Researcher: The target is a DUF433 domain-containing protein from Cyanophyceae: MTQYSLKLPPKLQQEAEKYATDQGITLDNLIIWAIAEKIGSLKQSLDNNNFPDIVYSRNQEGEMIPKLRGTNIQVKTLVVAVKNWQLTPQQVADEYGISEEKVNNVMAFYEQHRQEIDTAHREADLFEIATDKVLESIYNE

The starting nanobody, numbered sequentially rather than by an antibody scheme, is: QLQLVESGGGLVQAGGSMRLSCAASRNIDNYIMGWHRQAPGKQRELVAKIERGTPSYADSVKGRFTISRDNTKNTVYLQMNSLKVEDTAVYYCAAMSSDTGDEYWGQGTQVTVSS

Predicted starting complex, target first:
């Protein structure tokens, strides 16, 4: 984690500190969460017209991860099944209880977001291996 | 979590045979099990997988490699026959959960085929 100095307008700082205290979190954590949330919102806005089935959701570290709308299935998971394990879109649809059209839409999203998804796959896998899944379950509820 | 440990790799002459084993730390019934390999300077590629007892193979190894599983030992095997120099790679045992799509990887075992 790198360090960065930030000067906040006084009124914004007061409101952020009060909100953080009311929520039982530090100001630093509030800022990190807000940055991650805003980046996820911007990514969602850029893709909204082309990929309505894709939504961003926050992980335990505050990163916005693309998932299939209405599910807890990450885009990365479906991409891995098709690319790394050579499942057909129909096989993936059957396995995860979703339509083949949604699988095809995820793969189309991946084609425009290759670097994002390929990088997130490595980082998320290492995090899950090193981190207790119980903690991630608690955080995501 | 599911842990995978490979064994059986090593040096073999072209035309030879070798059998890789992958021991899983728990029941593997709900997993797609497979072997991936990565040759120097190349991307990792799926070599063979077995899903619900149905094997599938990369074109480059069809007829030479056989994947099998022993559910009583939670073990997956890769029998490699008629080995070629091109088969030289690190071979990884891997599992993908059928329920969640989570992947689990072994540490890899080196297979070196000399001419």
């Amino acid at each position: 984690m790198t360090q960065y100095s930030l000067k906040l307008p006084p009124k914004l700082q007061q409101e952020a500190e009060k909100y953080a205290t009311d929520q039982g979190i530090t100001l630093d954590n509030l800022i990190i969460w807000a940055i991650a949330e805003k980046i996820g919102s911007l990514k969602q806005s850029l893709d909204n017209n082309n990929f309505p089935d894709i939504v961003y959701s926050r992980n335990q570290e505050g990163e916005m991860i693309p998932k299939l709308r209405g599910t807890n299935i990450q885009v990365k998971t479906l991409v891995v099944a098709v690319k790394n394990w050579q499942l057909t879109p129909q096989q993936v649809a059957d396995e995860y209880g979703i339509s083949e059209e949604k699988v095809n839409n995820v793969m189309a999203f991946y084609e425009q977001h290759r670097q994002e998804i390929d990088t997130a796959h490595r980082e998320a896998d290492l995090f899950e291996i090193a981190t207790d899944k119980v903690l991630e379950s608690i955080y995501n509820e | 979590q599911l842990q995978l440990v490979e064994s059986g790799g090593g040096l073999v002459q072209a035309g030879g045979s070798m059998r890789l084993s992958c021991a899983a730390s728990r029941n593997i019934d709900n997993y797609i099990m497979g072997w991936h390999r990565q040759a120097p300077g190349k991307q990792r590629e799926l070599v063979a997988k077995i899903e619900r007892g149905t094997p599938s193979y990369a074109d480059s190894v069809k007829g030479r490699f056989t994947i099998s599983r022993d559910n009583t030992k939670n073990t997956v095997y890769l029998q490699m026959n008629s080995l070629k120099v091109e088969d030289t790679a690190v071979y990884y045992c891997a599992a993908m959960s059928s329920d969640t799509g989570d992947e689990y990887w072994g540490q890899g075992t080196q297979v070196t085929v000399s001419s």

All structures and binding effects here are computed predictions, not laboratory measurements.

The first trial is E103M. The binder's E103, in CDR3, rests against target V80 and hydrogen-bonds to target W85. Does methionine make it a weaker binder?

Modeller: Yes, it is predicted to be weaker, with no reliable placement on the target. Methionine could keep the nonpolar contact but is a poor hydrogen-bond acceptor, which may be the problem.

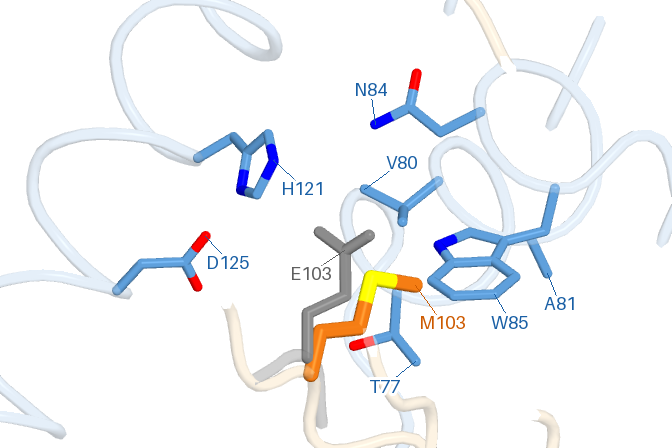
E103M overlaid on the earlier pose, with the old side chain gray, the new one orange, and target residues, including V80 and W85, blue. In every panel, a dashed line is a polar contact in that particular model; the description keeps to bonds found in a majority of the models.

Researcher: Next, E103R changes that same glutamate, while S98Q replaces a CDR3 serine that hydrogen-bonds to target E95. Is binding preserved?

Modeller: No, predicted binding is reduced and the pose is uncertain. Reversing the charge at 103 is a plausible cause, but the two mutations cannot be separated.

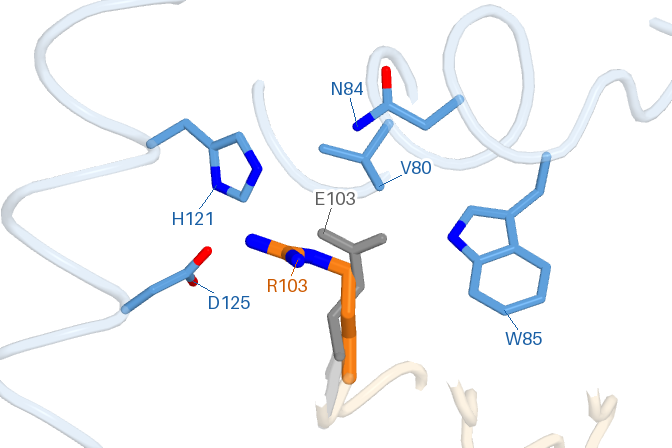
E103R overlaid on the earlier pose, near target V80, N84 and W85.

Researcher: The binder's G101, in CDR3, makes a backbone hydrogen bond to target Y96. What does G101W do to target engagement?

Modeller: Probably little, so the start remains the running best. The tryptophan touches target A81, L87, E95 and Y96, its backbone bonds to target R122, and binder E51 gains a hydrogen bond to target Q91. These extra contacts bring no predicted advantage.

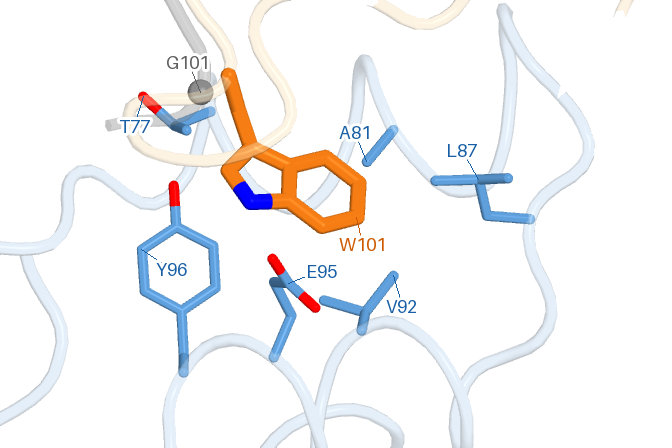
G101W with target A81, L87, E95 and Y96.

Researcher: The binder's Y104, also in CDR3, has no lasting contact with the target. Does Y104I weaken binding?

Modeller: No, predicted binding is about the same, and the mutation is not kept. Isoleucine makes no consistent contact either, which probably explains the indifference.

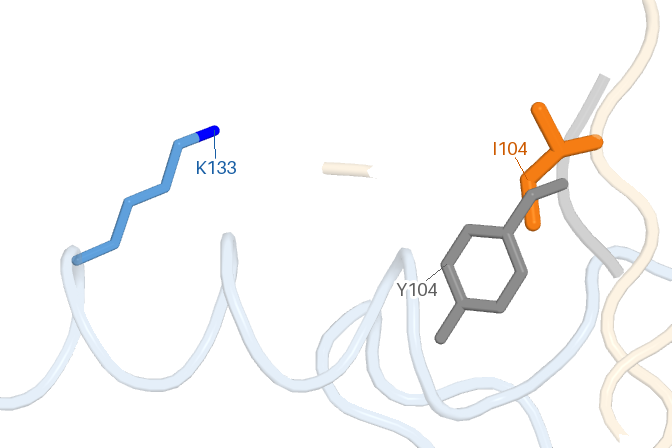
Y104I with target K133.

Researcher: G101V changes the glycine bonded to target Y96, and D102A changes its neighbour, which has no regular partner. Does binding survive the pair?

Modeller: It is predicted to be reduced, and no dependable pose emerges. Branched valine might restrict the loop, or the aspartate might matter in a way the starting contacts don't show.

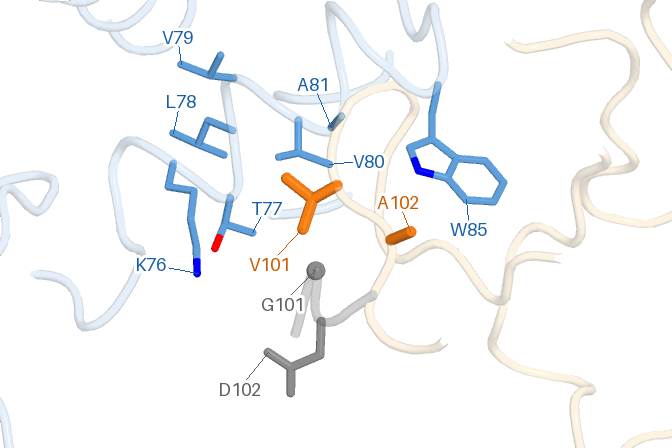
G101V and D102A overlaid on the earlier pose, near target K76, T77 and V80.

Researcher: The binder's I32, in CDR1, lies against target W85 and L87. What should I expect from I32L?

Modeller: Probably stronger engagement, and this becomes the running best. Leucine touches only W85, and binder H36 loses its contact there. In CDR3, however, G101 gains a backbone hydrogen bond to target T77, D102 a salt bridge to target K76, and E103 contact with target N84. The benefit may therefore be indirect.

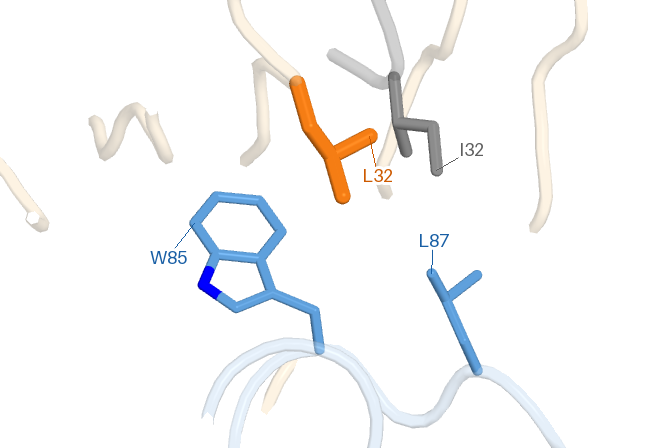
I32L with target W85 and L87.

Researcher: The binder's G34, in CDR1, only grazes target W85. Does G34I give a weaker binder?

Modeller: Yes, far weaker in the prediction, with no trustworthy pose. Having no side chain, glycine probably leaves room for the tryptophan ring that isoleucine would take away.

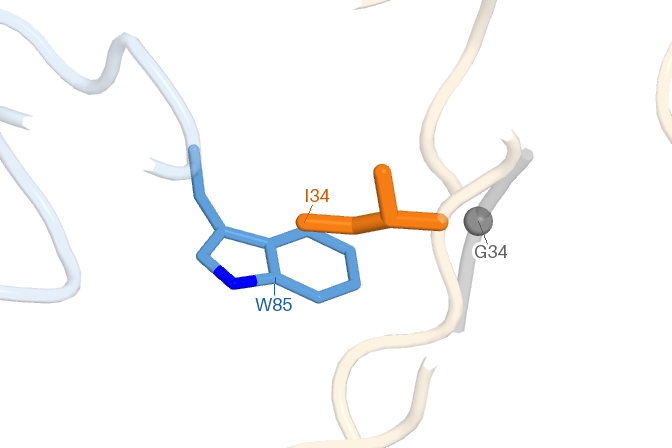
G34I overlaid on the earlier pose, beside target W85.

Researcher: E103M returns, now on the running best, where the glutamate touches target V80 and N84 and hydrogen-bonds to N84 and W85. Is binding preserved?

Modeller: No, predicted binding is greatly reduced, and the placement is again uncertain. This suggests that a side chain of similar length cannot stand in for the carboxylate's hydrogen bonds.

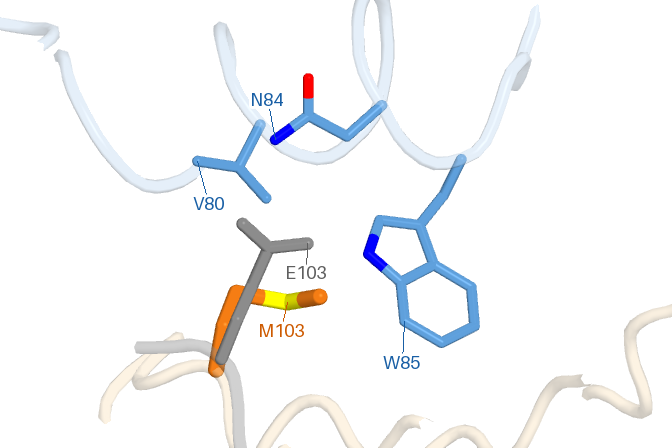
E103M overlaid on the earlier pose, with target V80, N84 and W85.

Researcher: The binder's A94, in CDR3, sits against target W85. Predict the consequence of A94D.

Modeller: Probably much weaker engagement, without a settled pose. Burying a charge against the aromatic ring, where a methyl group fitted, is likely costly because aspartate must shed its water.

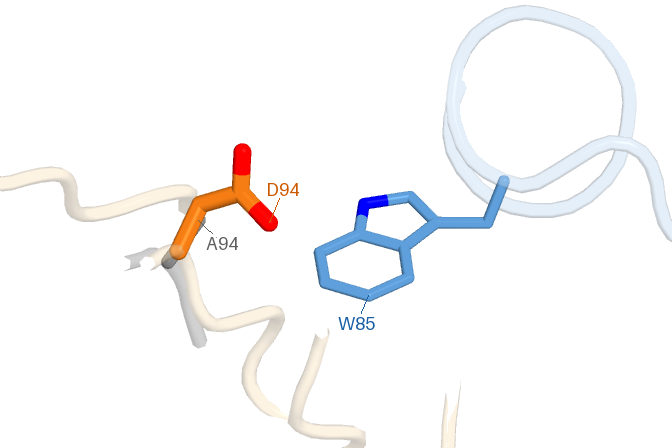
A94D with target W85.

Researcher: E103Y puts a tyrosine in place of the glutamate bonded to target N84 and W85. Is this a weaker binder?

Modeller: Yes, it is expected to be far weaker, and it cannot be placed with confidence. Tyrosine can hydrogen-bond, but its bulky, neutral ring probably cannot reproduce glutamate's geometry.

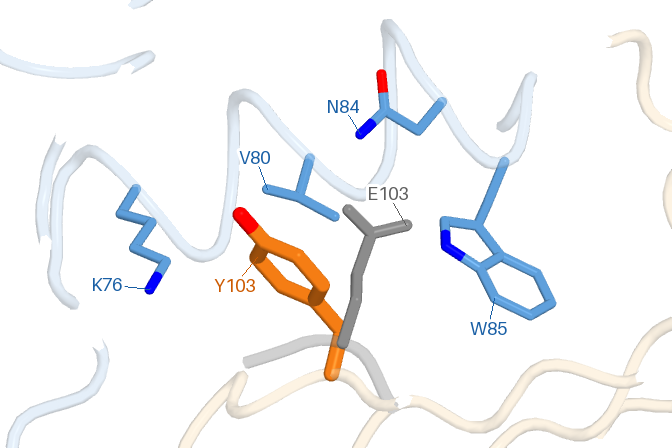
E103Y overlaid on the earlier pose, with target K76, V80, N84 and W85.

Researcher: In the running best, binder S98 makes a backbone hydrogen bond to target Y96. Is binding preserved with S98L?

Modeller: Preserved and greatly improved in the prediction, making this the running best. Leucine keeps the backbone bond and lies against target E95, plausibly covering the nonpolar stem of that side chain. Binder K49 also gains contact with target L87, although G101 loses its bond to target T77 and E103 its packing against target N84.

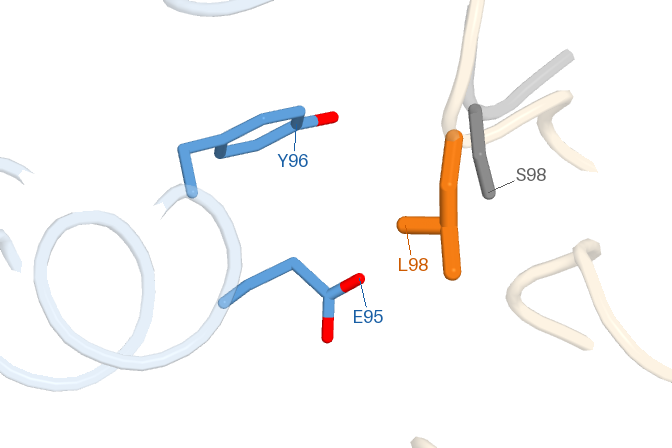
S98L with target E95 and Y96.

Researcher: R52H replaces a CDR2 arginine salt-bridged to target E95, and L98Q replaces the leucine resting on that same glutamate. What happens to engagement?

Modeller: It is probably much weaker. Glutamine hydrogen-bonds to E95, but histidine finds no stable partner. Losing the salt bridge and losing the leucine's packing could both contribute.

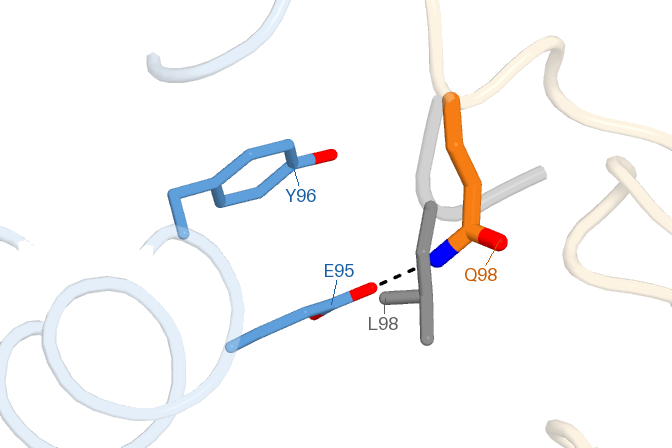
L98Q with target E95 and Y96.

Researcher: R52N changes only the arginine that pairs with target E95. Does that weaken binding?

Modeller: Yes, modelled binding is weaker. Asparagine is short and neutral and makes no persistent contact, which suggests that the salt bridge is useful in itself.

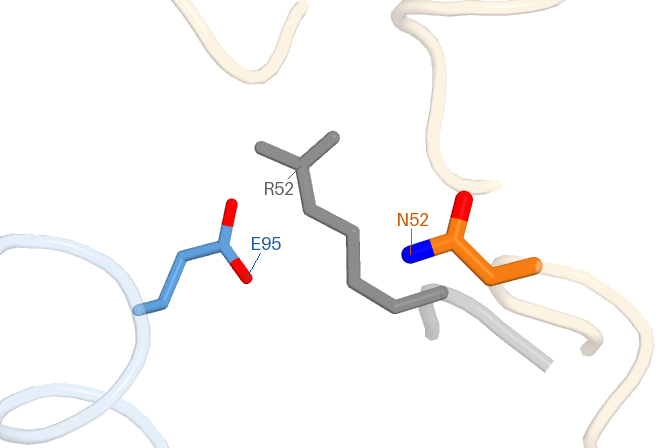
R52N with target E95.

Researcher: L32P changes the leucine now touching target W85 and L87, and R52K changes the arginine bridging to target E95. Does binding hold up?

Modeller: No, it is predicted to fall sharply. Lysine keeps the salt bridge and proline still touches W85, but not L87, and binder K49 loses its hydrogen bonds to the backbone of target W85 and Q86. Proline may distort CDR1, though neither mutation is tested alone.

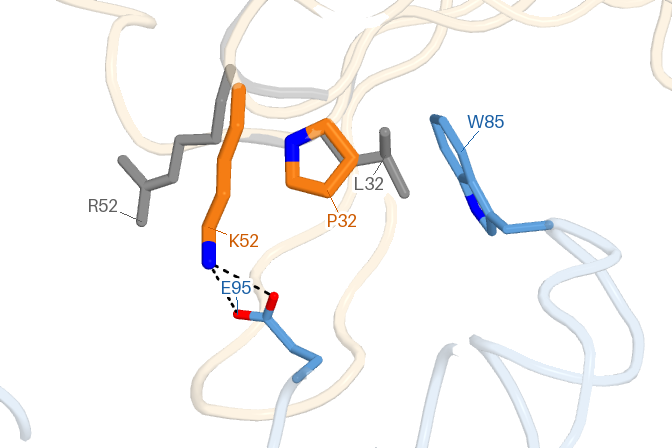
L32P and R52K with target W85 and E95, the old binder overlaid on the new pose.

Researcher: L32I restores the starting residue at that contact with target W85 and L87. What is the likely effect?

Modeller: Probably no change in engagement, so leucine stays. Isoleucine touches both residues too. Leucine's earlier advantage apparently depends on context, fading once binder L98 is present.

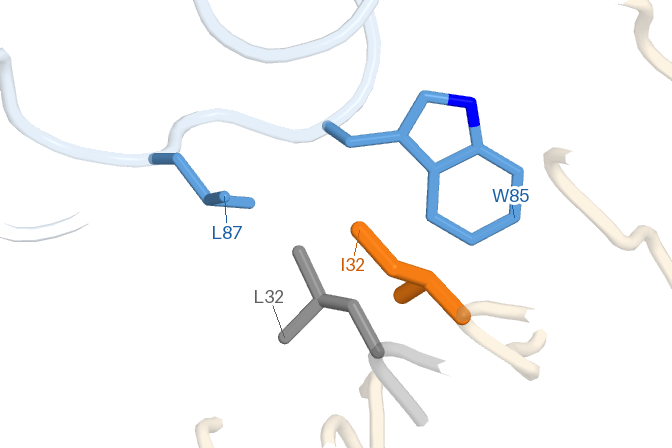
L32I with target W85 and L87.

Researcher: L32Y and R52L again change the leucine beside target W85 and L87 and the arginine paired with target E95. Is the binder weaker?

Modeller: Yes, far weaker by prediction. Tyrosine keeps both contacts and hydrogen-bonds to E95, while L52 only brushes that glutamate. Binder E103 regains packing against target N84, but K49 loses target L87 and L98 loses target E95. The missing salt bridge and crowding by tyrosine may both matter.

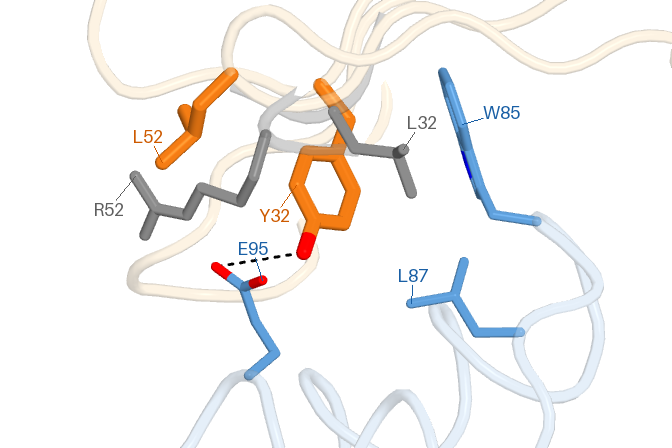
L32Y and R52L with target W85, L87 and E95.

Researcher: K49S and E51R both lie in CDR2. K49 hydrogen-bonds to the backbone of target W85 and Q86 and touches W85 and L87, while E51 sits near the similarly charged target E95. Is binding preserved?

Modeller: Preserved and improved, according to the prediction, so both are carried forward. Serine retains only the W85 contact, but arginine lies against E95 and forms a salt bridge with it, and binder E103 packs against target N84 again. Turning repulsion into attraction plausibly outweighs the lost hydrogen bonds, though neither mutation can be credited alone.

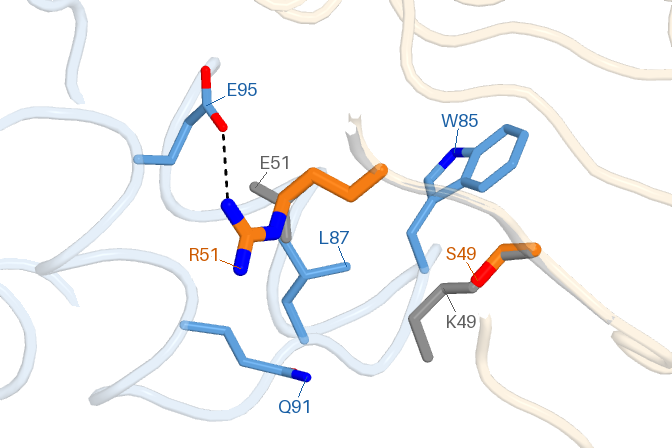
K49S and E51R with target W85, L87, Q91 and E95, the old binder overlaid on the new pose.

Researcher: Which design ranks highest overall?

Modeller: The one carrying I32L, K49S, E51R and S98L, which has a confidently modelled interface and is predicted to bind far better than the start: QLQLVESGGGLVQAGGSMRLSCAASRNIDNYLMGWHRQAPGKQRELVASIRRGTPSYADSVKGRFTISRDNTKNTVYLQMNSLKVEDTAVYYCAAMSLDTGDEYWGQGTQVTVSS

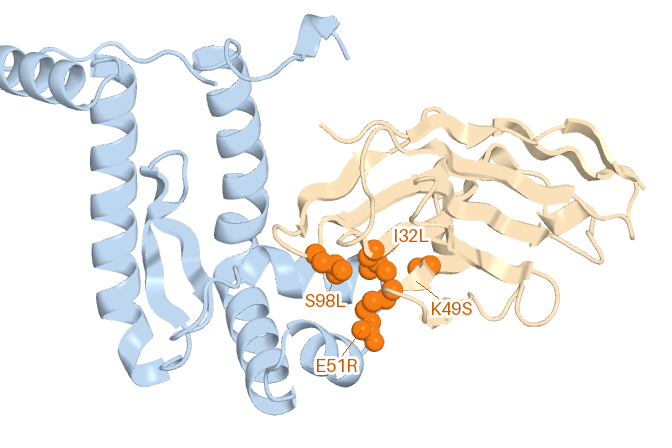
The final complex, with the target pale blue, the binder pale orange, and side chains that differ from the start as orange spheres.

Researcher: What does this target want from a binder?

Modeller: The predictions favor a close, largely nonpolar fit around target W85, supplied by binder L46, A94, M96 and leucine or isoleucine at 32, with S49 alongside. Bulk at binder position 34 and negative charge at 94 are disfavored. They also favor glutamate at 103, hydrogen-bonded to target N84 and W85, since every variant replacing it ranks lower.

Around target E95, they favor arginines at binder positions 51 and 52 and leucine at 98, whose backbone bonds to target Y96. Neutral replacements at 52 are best avoided. Binder T100 and D102 add polar links to target T77 and K76, while extra contacts from a tryptophan at 101 bring no predicted gain.